# Design review: a minibinder for Deinococcus ADP-ribose pyrophosphatase

The target was ADP-ribose pyrophosphatase from Deinococcus.

Target sequence: MDAYLRWLRSKIGHEVIKAPGAGVVVRDDQGRVLLTRRSDDGTWGLLGGWLSPGESALEAARREVLEESGWEVEVTGLLGVYSDPAEMRWTYPNGDQAEFVNVIFEGRLLRQVGEPDDETLELRFFSREDLPEVRPNDRRPVADALSGAPRPFVR

Starting binder sequence: SLKEAVEIYSRAGNFYMARTVINGNDPELKKIAYPFFKEAYKLAKELLDLIDEGDDDLSDDEIEELKQKYERLKKVVEIYEKQ

Predicted complex (target, then binder):
Amino acid sequence: MDAYLRWLRSKIGHEVIKAPGAGVVVRDDQGRVLLTRRSDDGTWGLLGGWLSPGESALEAARREVLEESGWEVEVTGLLGVYSDPAEMRWTYPNGDQAEFVNVIFEGRLLRQVGEPDDETLELRFFSREDLPEVRPNDRRPVADALSGAPRPFVR
Amino acid sequence: SLKEAVEIYSRAGNFYMARTVINGNDPELKKIAYPFFKEAYKLAKELLDLIDEGDDDLSDDEIEELKQKYERLKKVVEIYEKQ
């Protein structure tokens, strides 16, 4: 947990944070979607996370892909912005609450430059037909990414 | 040290696990990752056993970190062995 988020939690406890987030839908040549399985709760989701002070959404998206996968990513475009509270609310295992406004990019992996951090149990490409259960806040972005509809999406 | 060995094997496992995305989930690289995770898991258990016997130099924070690493390694090994 970065120092800013730790400080904010010290002030408000488990109360909801209206949270800026960024992520990347990484696709392969077959159009499959890269998902990561989290170590804390075993759920599948997109690569991404909170913005830190001093970084843009694009910078956060690139950083999170590197941290969670060990790969550099080429961002190829904007998938969309996802802010519907019905879909963006998340309660972490420790009781902390967030309600995201997520900027989701599209991208492809460039090269592996390291290994993922310990938050990642698995990395795997999935087709539409073999998708696992996805975290609620990532369901719409994954569905949009797999659709043929024009980008960007505003949700 | 045993603690350092746990880290080395765990990070090697993570590296090859993340590399499996080449060619869209390469099964041969998964076979490479598994023995690293299994060795890290074995060594973490051995170190925890030494701690239970009072035969270690780790701080309370380091012990808690190791317990968390052990539980994560257990999950990863179970995932591989279920496949």
């Amino acid at each position: 947990m970065d120092a800013y988020l730790r400080w904010l939690r010290s002030k408000i406890g488990h109360e909801v944070i209206k949270a800026p987030g960024a992520g990347v839908v990484v696709r392969d040549d077959q159009g499959r979607v890269l998902l990561t399985r989290r170590s804390d709760d075993g759920t599948w989701g997109l690569l991404g996370g909170w913005l830190s002070p001093g970084e843009s959404a694009l910078e956060a998206a690139r950083r999170e892909v590197l941290e969670e996968s060990g790969w550099e990513v080429e961002v190829t475009g904007l998938l969309g912005v996802y802010s519907d509270p019905a879909e963006m609310r998340w309660t972490y295992p420790n009781g902390d609450q967030a309600e995201f406004v997520n900027v989701i990019f599209e991208g492809r992996l460039l090269r592996q430059v390291g290994e993922p951090d310990d938050e990642t149990l698995e990395l795997r490409f999935f087709s539409r037909e073999d998708l696992p259960e996805v975290r609620p806040n990532d369901r719409r972005p994954v569905a949009d990414a797999l659709s043929g509809a024009p980008r960007p999406f505003v949700r | 040290s045993l603690k350092e060995a746990v880290e080395i094997y765990s990070r090697a496992g993570n590296f090859y696990m993340a590399r499996t995305v080449i060619n869209g989930n390469d099964p041969e690289l998964k076979k490479i990752a598994y023995p690293f995770f299994k060795e890290a898991y074995k060594l973490a258990k051995e170190l925890l056993d030494l701690i239970d016997e009072g035969d270690d130099d780790l701080s309370d924070d380091e012990i808690e970190e190791l317990k968390q690493k052990y539980e994560r390694l257990k999950k990863v090994v179970e995932i591989y062995e279920k496949q």

Every structure and binding outcome described here was computed rather than measured in an experiment.

## Trial 1: I22R

The I22R swap was predicted to be very harmful. In the starting design, Ile22 on the binder's first helix rested against target Trp71. With arginine there, the binder could not be placed reliably, so no new contacts could be read. A charged group was probably a poor substitute for a compact hydrocarbon beside the indole ring. The starting design remained the template, the best design so far and the basis for the next swap.

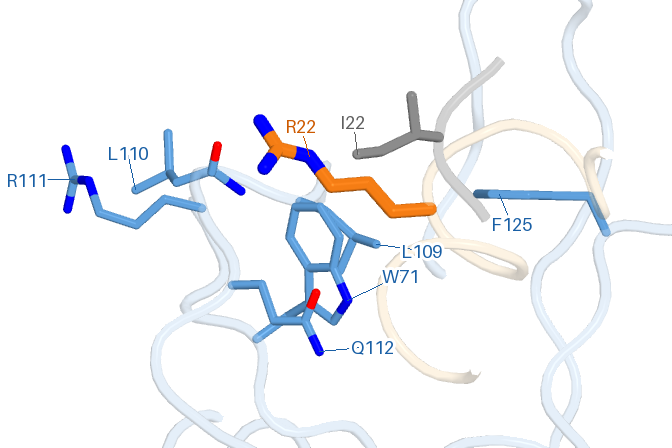
I22R overlaid on the template's pose, with the old side chain in gray, the new one in orange, and target residues including Trp71, Leu109 and Phe125 in blue. These views use one predicted model apiece and draw its polar contacts as dashes; the text goes by what most predictions agree on, which may be fewer bonds.

## Trial 2: K75M

With K75M, on the binder's third helix, the modelled interface held about level. Binder Lys75 had hydrogen-bonded to the backbone of target Ser39 and leaned on target Leu121. Methionine gave up the hydrogen bond but kept the leucine contact, which suggested that a long aliphatic chain was enough here. The swap was not carried forward.

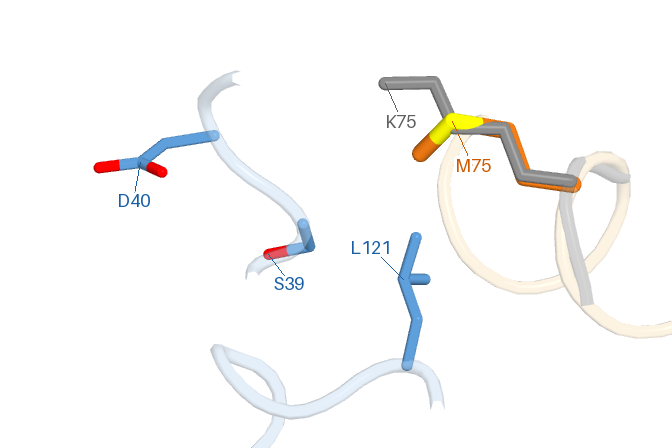
K75M beside target Ser39, Asp40 and Leu121.

## Trial 3: R72Q + Q83V

Pairing R72Q with Q83V was predicted to be harmful, and neither was kept. Arg72, on the binder's third helix, had formed a salt bridge with target Asp118 and lain against both that residue and target Leu121. Glutamine still touched Asp118 and hydrogen-bonded to its backbone, but the salt bridge and the Leu121 contact were gone. Binder Lys75 also lost touch with Leu121.

At the binder's C-terminus, Gln83 had only grazed target Glu122, and valine found no lasting partner. The losses around position 72 looked the likelier cause, although the swaps were not tested separately.

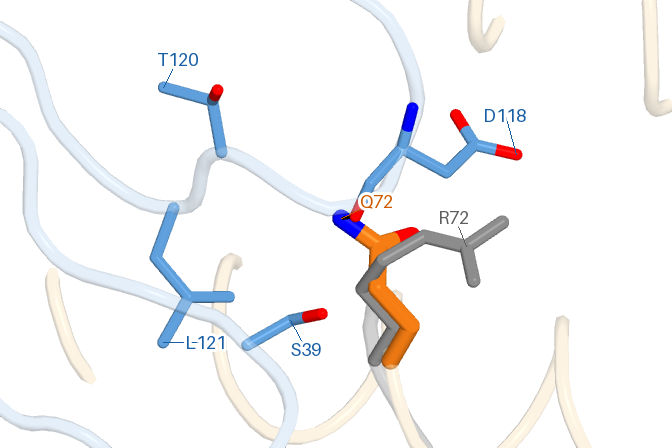
R72Q with target Ser39, Asp118, Thr120 and Leu121.

## Trial 4: F15Q

The modelled interface deteriorated with F15Q, so the template stayed as it was. Phe15, on the binder's first helix, had covered target Gln112 and Gly114 while making a backbone hydrogen bond to Gln112. Glutamine preserved only that bond. Nearby, binder Arg19 lost its own hydrogen bond to Gln112, while binder Met17 gained a contact with target Pro116. The broad ring apparently offered a packing surface that a flexible amide could not replace.

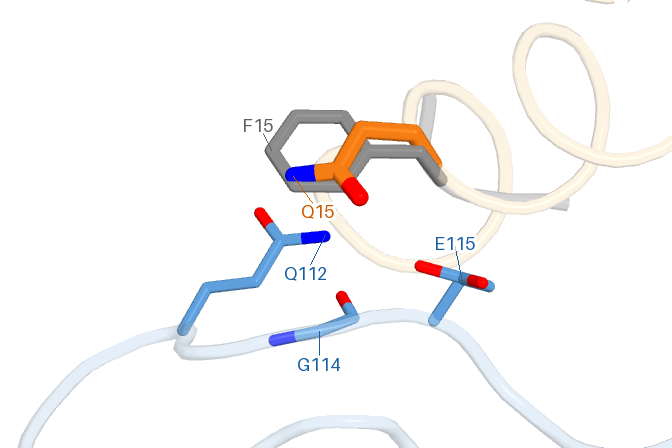
F15Q next to target Gln112, Gly114 and Glu115.

## Trial 5: N14K

N14K was predicted to be harmless, with no clear gain. Asn14, on the binder's first helix, had sat against Glu115 and Pro116 in an acidic target loop. Lysine retained those contacts and added a hydrogen bond to the Pro116 backbone and a salt bridge with target Asp118. Binder Arg72 also gained a salt bridge with target Glu119.

The added contacts did not explain the flat result, though exposed ion pairs often barely repay the cost of shedding water. The template kept Asn14.

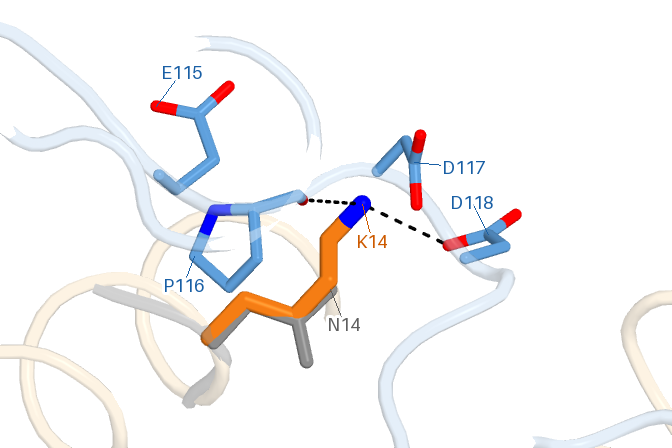
N14K along target Glu115, Pro116, Asp117 and Asp118.

## Trial 6: N14G + A18L

Together, N14G and A18L were predicted to be severely harmful and were discarded. Binder Ala18, a helical turn beyond Asn14, had touched target Pro116 and made a backbone hydrogen bond to target Trp71. The variant had no dependable bound arrangement. Glycine removed the side chain that met target Glu115 and Pro116 and may have loosened the helix, while leucine may have been too large for alanine's space. Either could have been responsible.

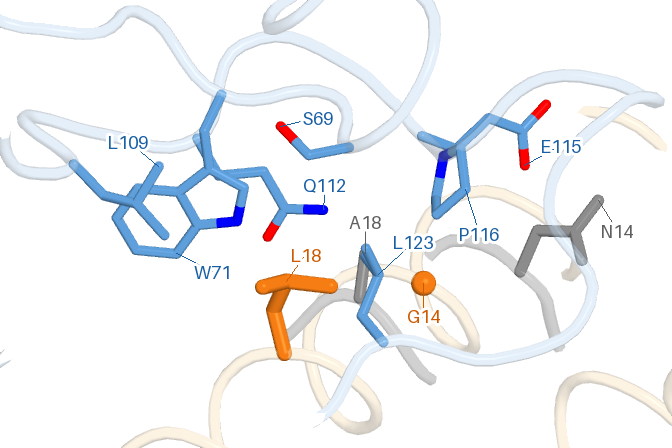
A18L and N14G, with target residues including Trp71, Glu115 and Pro116.

## Trial 7: N14K + R72Y

The modelled interface improved when N14K was combined with R72Y. Binder Lys14 again lay against target Glu115 and Pro116, bonded to the Pro116 backbone and paired with target Asp118. Binder Tyr72 gave up arginine's salt bridge but stayed against target Asp118 and Leu121, and it added both packing and a hydrogen bond at target Thr120, the latter to the backbone. Binder Lys69 also settled against Asp118.

Since N14K alone had changed little, the gain seemed to depend on tyrosine, whose rigid ring could lie along the loop while presenting a hydroxyl. Whether it needed Lys14 alongside was not tested. Both swaps entered the template.

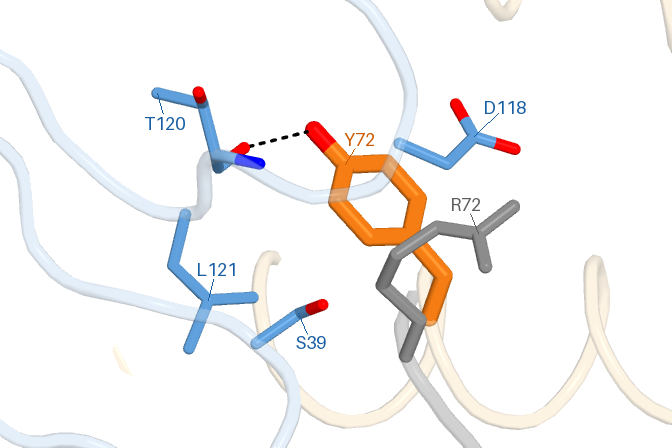
R72Y among target Ser39, Asp118, Thr120 and Leu121.

## Trial 8: K14Y

On the new template, K14Y made the modelled interface deteriorate sharply. Binder Lys14 had reached target Asp118 and the backbone of target Pro116, whereas the tyrosine variant could not be docked with any certainty. Loss of charge was unlikely to be the whole reason, because neutral asparagine had served earlier. The bulky ring may have fitted poorly against this polar loop, and Lys14 was retained.

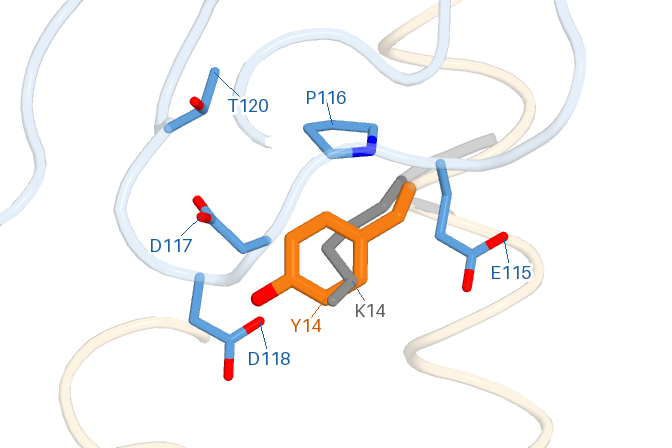
K14Y superimposed on the template's pose, near target Glu115, Pro116, Asp118 and Thr120.

## Trial 9: V21L

V21L was predicted to be helpful. Val21, on the binder's first helix, had nestled among target Trp71, Leu123 and Phe125. Leucine held those contacts and extended to target Leu34 and Leu109, while binder Met17 lost its contact with target Glu122. The longer side chain probably filled this hydrophobic patch on the target's strands more completely. V21L joined N14K and R72Y in the template.

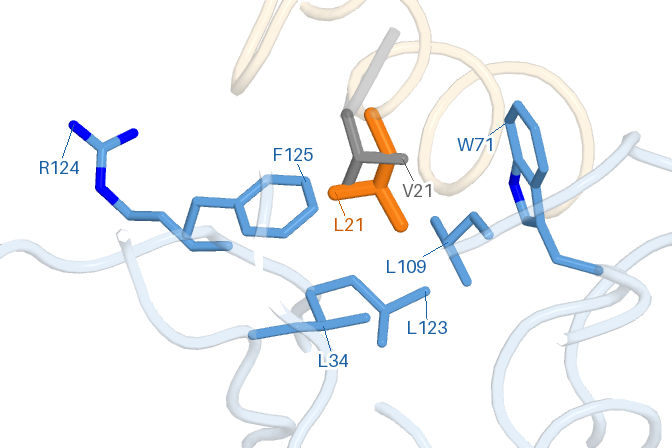
V21L with target Leu34, Trp71, Leu109, Leu123 and Phe125.

## Trial 10: K14L

K14L was predicted to be strongly harmful and was dropped. No trustworthy complex emerged. Leucine's side chain could supply neither lysine's salt bridge to target Asp118 nor its hydrogen bond to target Pro116. Set beside the asparagine, lysine and tyrosine results, this suggested that binder position 14 needed a polar side chain without much hydrophobic bulk.

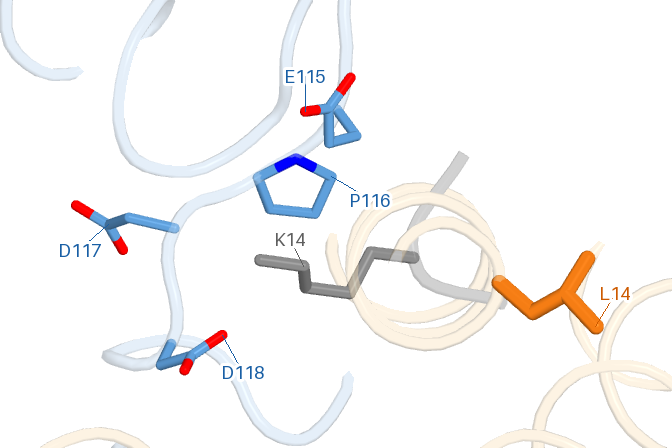
K14L placed on the template's pose, beside target Glu115, Pro116, Asp117 and Asp118.

## Trial 11: K14V + L21R

The modelled interface deteriorated badly under K14V + L21R, and the template was unchanged. The binder's position on the target became uncertain. Valine removed the amine that binder Lys14 had offered the acidic loop, and arginine put a charge where binder Leu21 had met target Trp71 and its hydrophobic neighbours. Both were plausible causes, and this trial could not separate them.

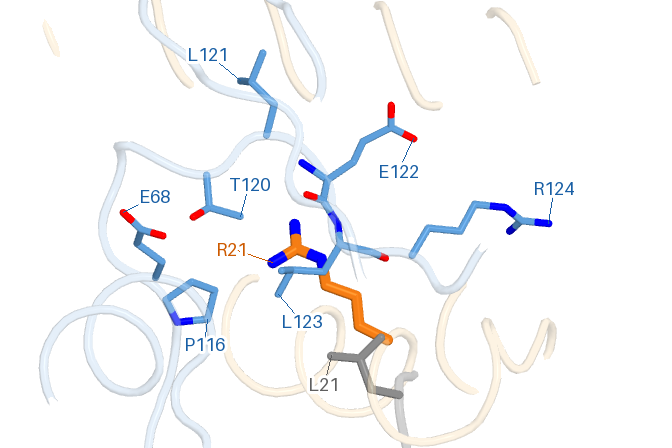
L21R laid onto the template's pose, with target residues including Glu68, Pro116 and Leu123.

## Trial 12: R11V + L21E

R11V with L21E was also predicted to be very harmful, and both were set aside. Arg11, on the binder's first helix, had lain against target Glu115 and formed a salt bridge with it, a pairing valine could not make. Glutamate at binder position 21 would have brought a carboxylate into the hydrophobic patch. With no reliable model of the complex, the share due to each swap remained unknown.

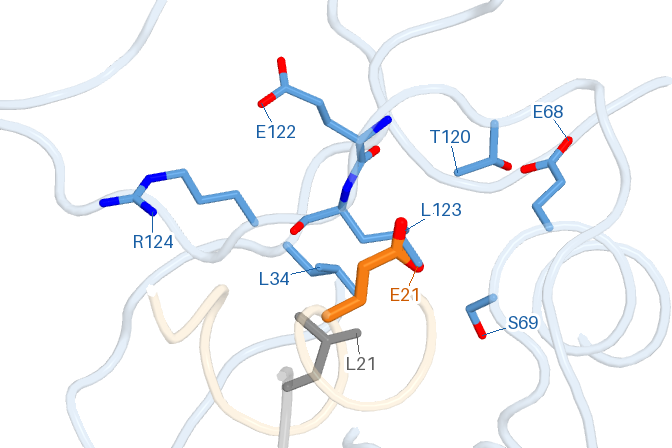
L21E overlaid on the template's pose, with target residues including Leu34, Ser69 and Leu123.

## Trial 13: A18Q

After A18Q, the modelled interface deteriorated greatly. Glutamine kept alanine's contact with target Pro116, reached target Gln112 and Glu115, and hydrogen-bonded to the backbone of target Gly114. However, the backbone bond to target Trp71 disappeared. So did the backbone bonds from binder Phe15 to target Gln112 and from binder Gly24 to target Arg32, along with the contact between binder Leu21 and Trp71.

The larger side chain seemed to have won local contacts by unseating the surrounding helix. Ala18 stayed in the template.

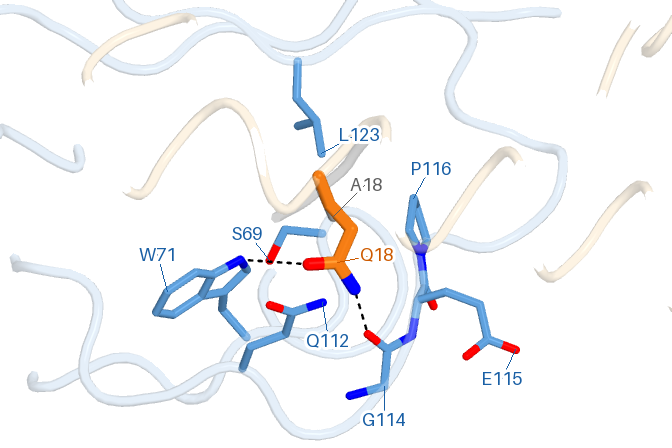
A18Q amid target Trp71, Gln112, Gly114, Glu115 and Pro116.

## Trial 14: R19L + K69L

The combination of R19L and K69L was predicted to be highly harmful and was not adopted. Arg19 on the binder's first helix had rested on target Gln112, and Lys69 on its third helix had formed a salt bridge with target Asp118. The variant found no convincing placement. Leucine may have suited one or both polar partners poorly, but neither swap was tried alone.

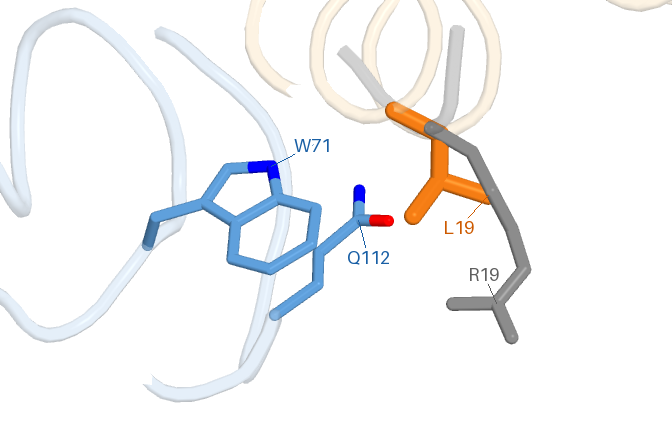
R19L set on the template's pose, next to target Trp71 and Gln112.

## Trial 15: F15Y

F15Y was predicted to be harmless, leaving the design about where it stood. Like the template's Phe15, tyrosine lay against target Gln112 and made the backbone hydrogen bond to it. Given the earlier setback with glutamine, the aromatic ring appeared to be the useful feature, and the hydroxyl added no evident contact. Phenylalanine was kept.

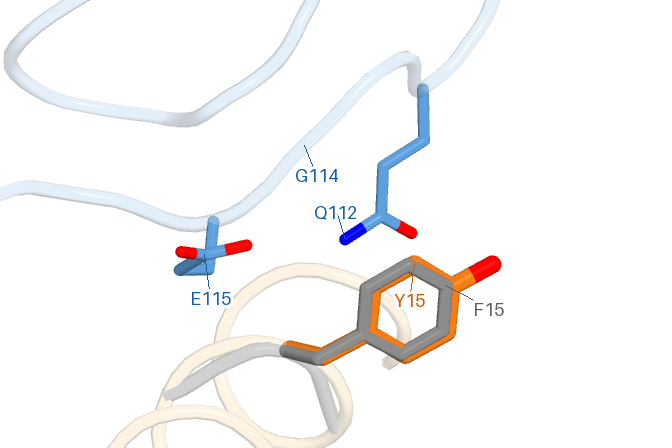
F15Y alongside target Gln112, Gly114 and Glu115.

## Trial 16: A18V + Q83W

With A18V + Q83W, the modelled interface deteriorated steeply, and neither swap went forward. Binder Val18 kept alanine's backbone bond to target Trp71 and its contact with target Pro116, and added packing against target Ser69, Trp71 and Leu123. Binder Gln83 had hydrogen-bonded to target Glu122 in this template, whereas tryptophan merely brushed target Arg124. Binder Ile79 also lost contact with target Arg37.

Crowding at position 18 or a disturbed C-terminus could have contributed, but the contacts did not clearly account for so large a decline.

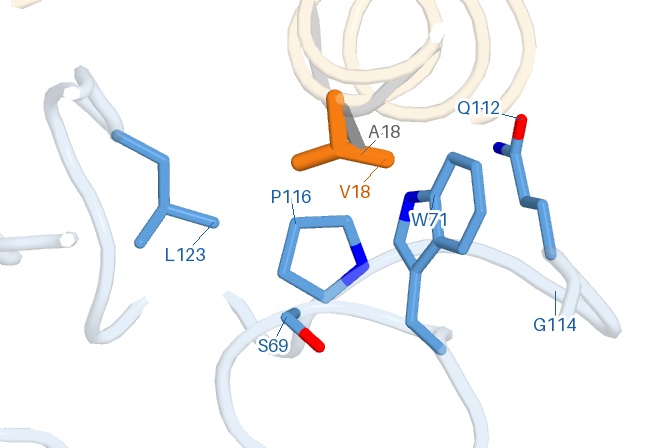
A18V with target Ser69, Trp71, Pro116 and Leu123.

## Trial 17: R19F + K75R

R19F + K75R was predicted to be very harmful, and the template stood. Binder Arg19 had contacted target Gln112, while binder Lys75 had engaged target Leu121 and the backbone of target Ser39. The variant's placement was too uncertain to show what replaced them. Both trials that removed Arg19 fared badly, hinting that it mattered, but each carried a second swap. Tolerance of methionine at position 75 did not establish that arginine would fit there.

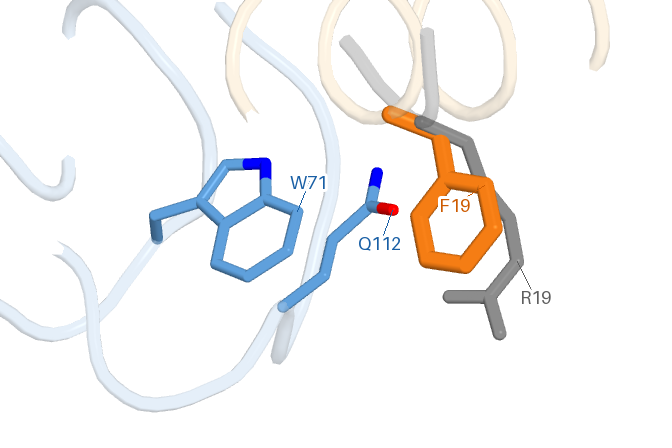
R19F superimposed on the template's pose, by target Trp71 and Gln112.

## The final design: N14K + V21L + R72Y

The best design was the template established in trial 9. Its modelled interface was greatly improved over the starting one and was predicted with confidence.

Final binder sequence: SLKEAVEIYSRAGKFYMARTLINGNDPELKKIAYPFFKEAYKLAKELLDLIDEGDDDLSDDEIEELKQKYEYLKKVVEIYEKQ

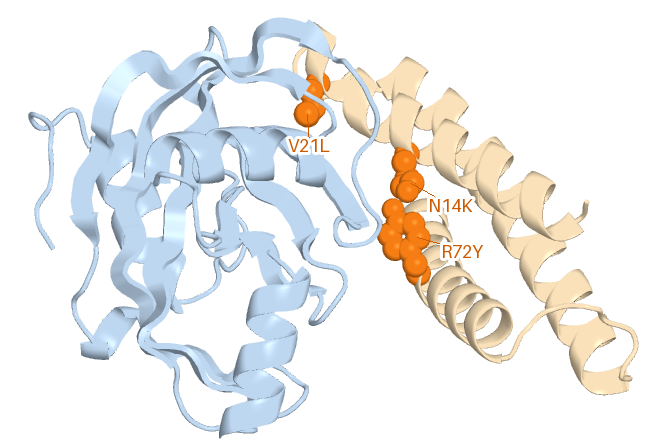
The whole final complex, with the target in pale blue, the binder in pale orange, and the N14K, V21L and R72Y side chains as orange spheres.

## What the predictions favored

On the binder's first helix, the predictions favored hydrophobic side chains facing the patch around target Trp71. Leucine did better than valine at position 21, reaching target Leu34 and Leu109, and isoleucine did far better than arginine at 22. Position 18 was best left as alanine, apparently allowing the helix to sit close. Position 15 suited an aromatic ring against target Gln112, either phenylalanine or tyrosine.

Toward the target's acidic loop, the favored design presented binder Arg11 to target Glu115, and binder Lys14 and Lys69 to target Asp118. Asparagine had done about as well as lysine at 14 in the starting design. On the third helix, tyrosine was preferred at 72 in the presence of Lys14, bonding to the backbone of target Thr120 and joining binder Lys75, Val76 and Ile79 around target Leu121. Position 75 also tolerated methionine.

The predictions argued most directly against leucine or tyrosine at binder position 14, glutamine at 15 or 18, and arginine at 22. Charges at 21, larger hydrophobic residues at 18, and replacement of Arg11, Arg19 or Lys69 also looked worth avoiding, though that evidence came only from paired swaps. Extra contacts alone did not ensure a predicted gain, least of all when they came at the expense of the first helix's backbone hydrogen bonds.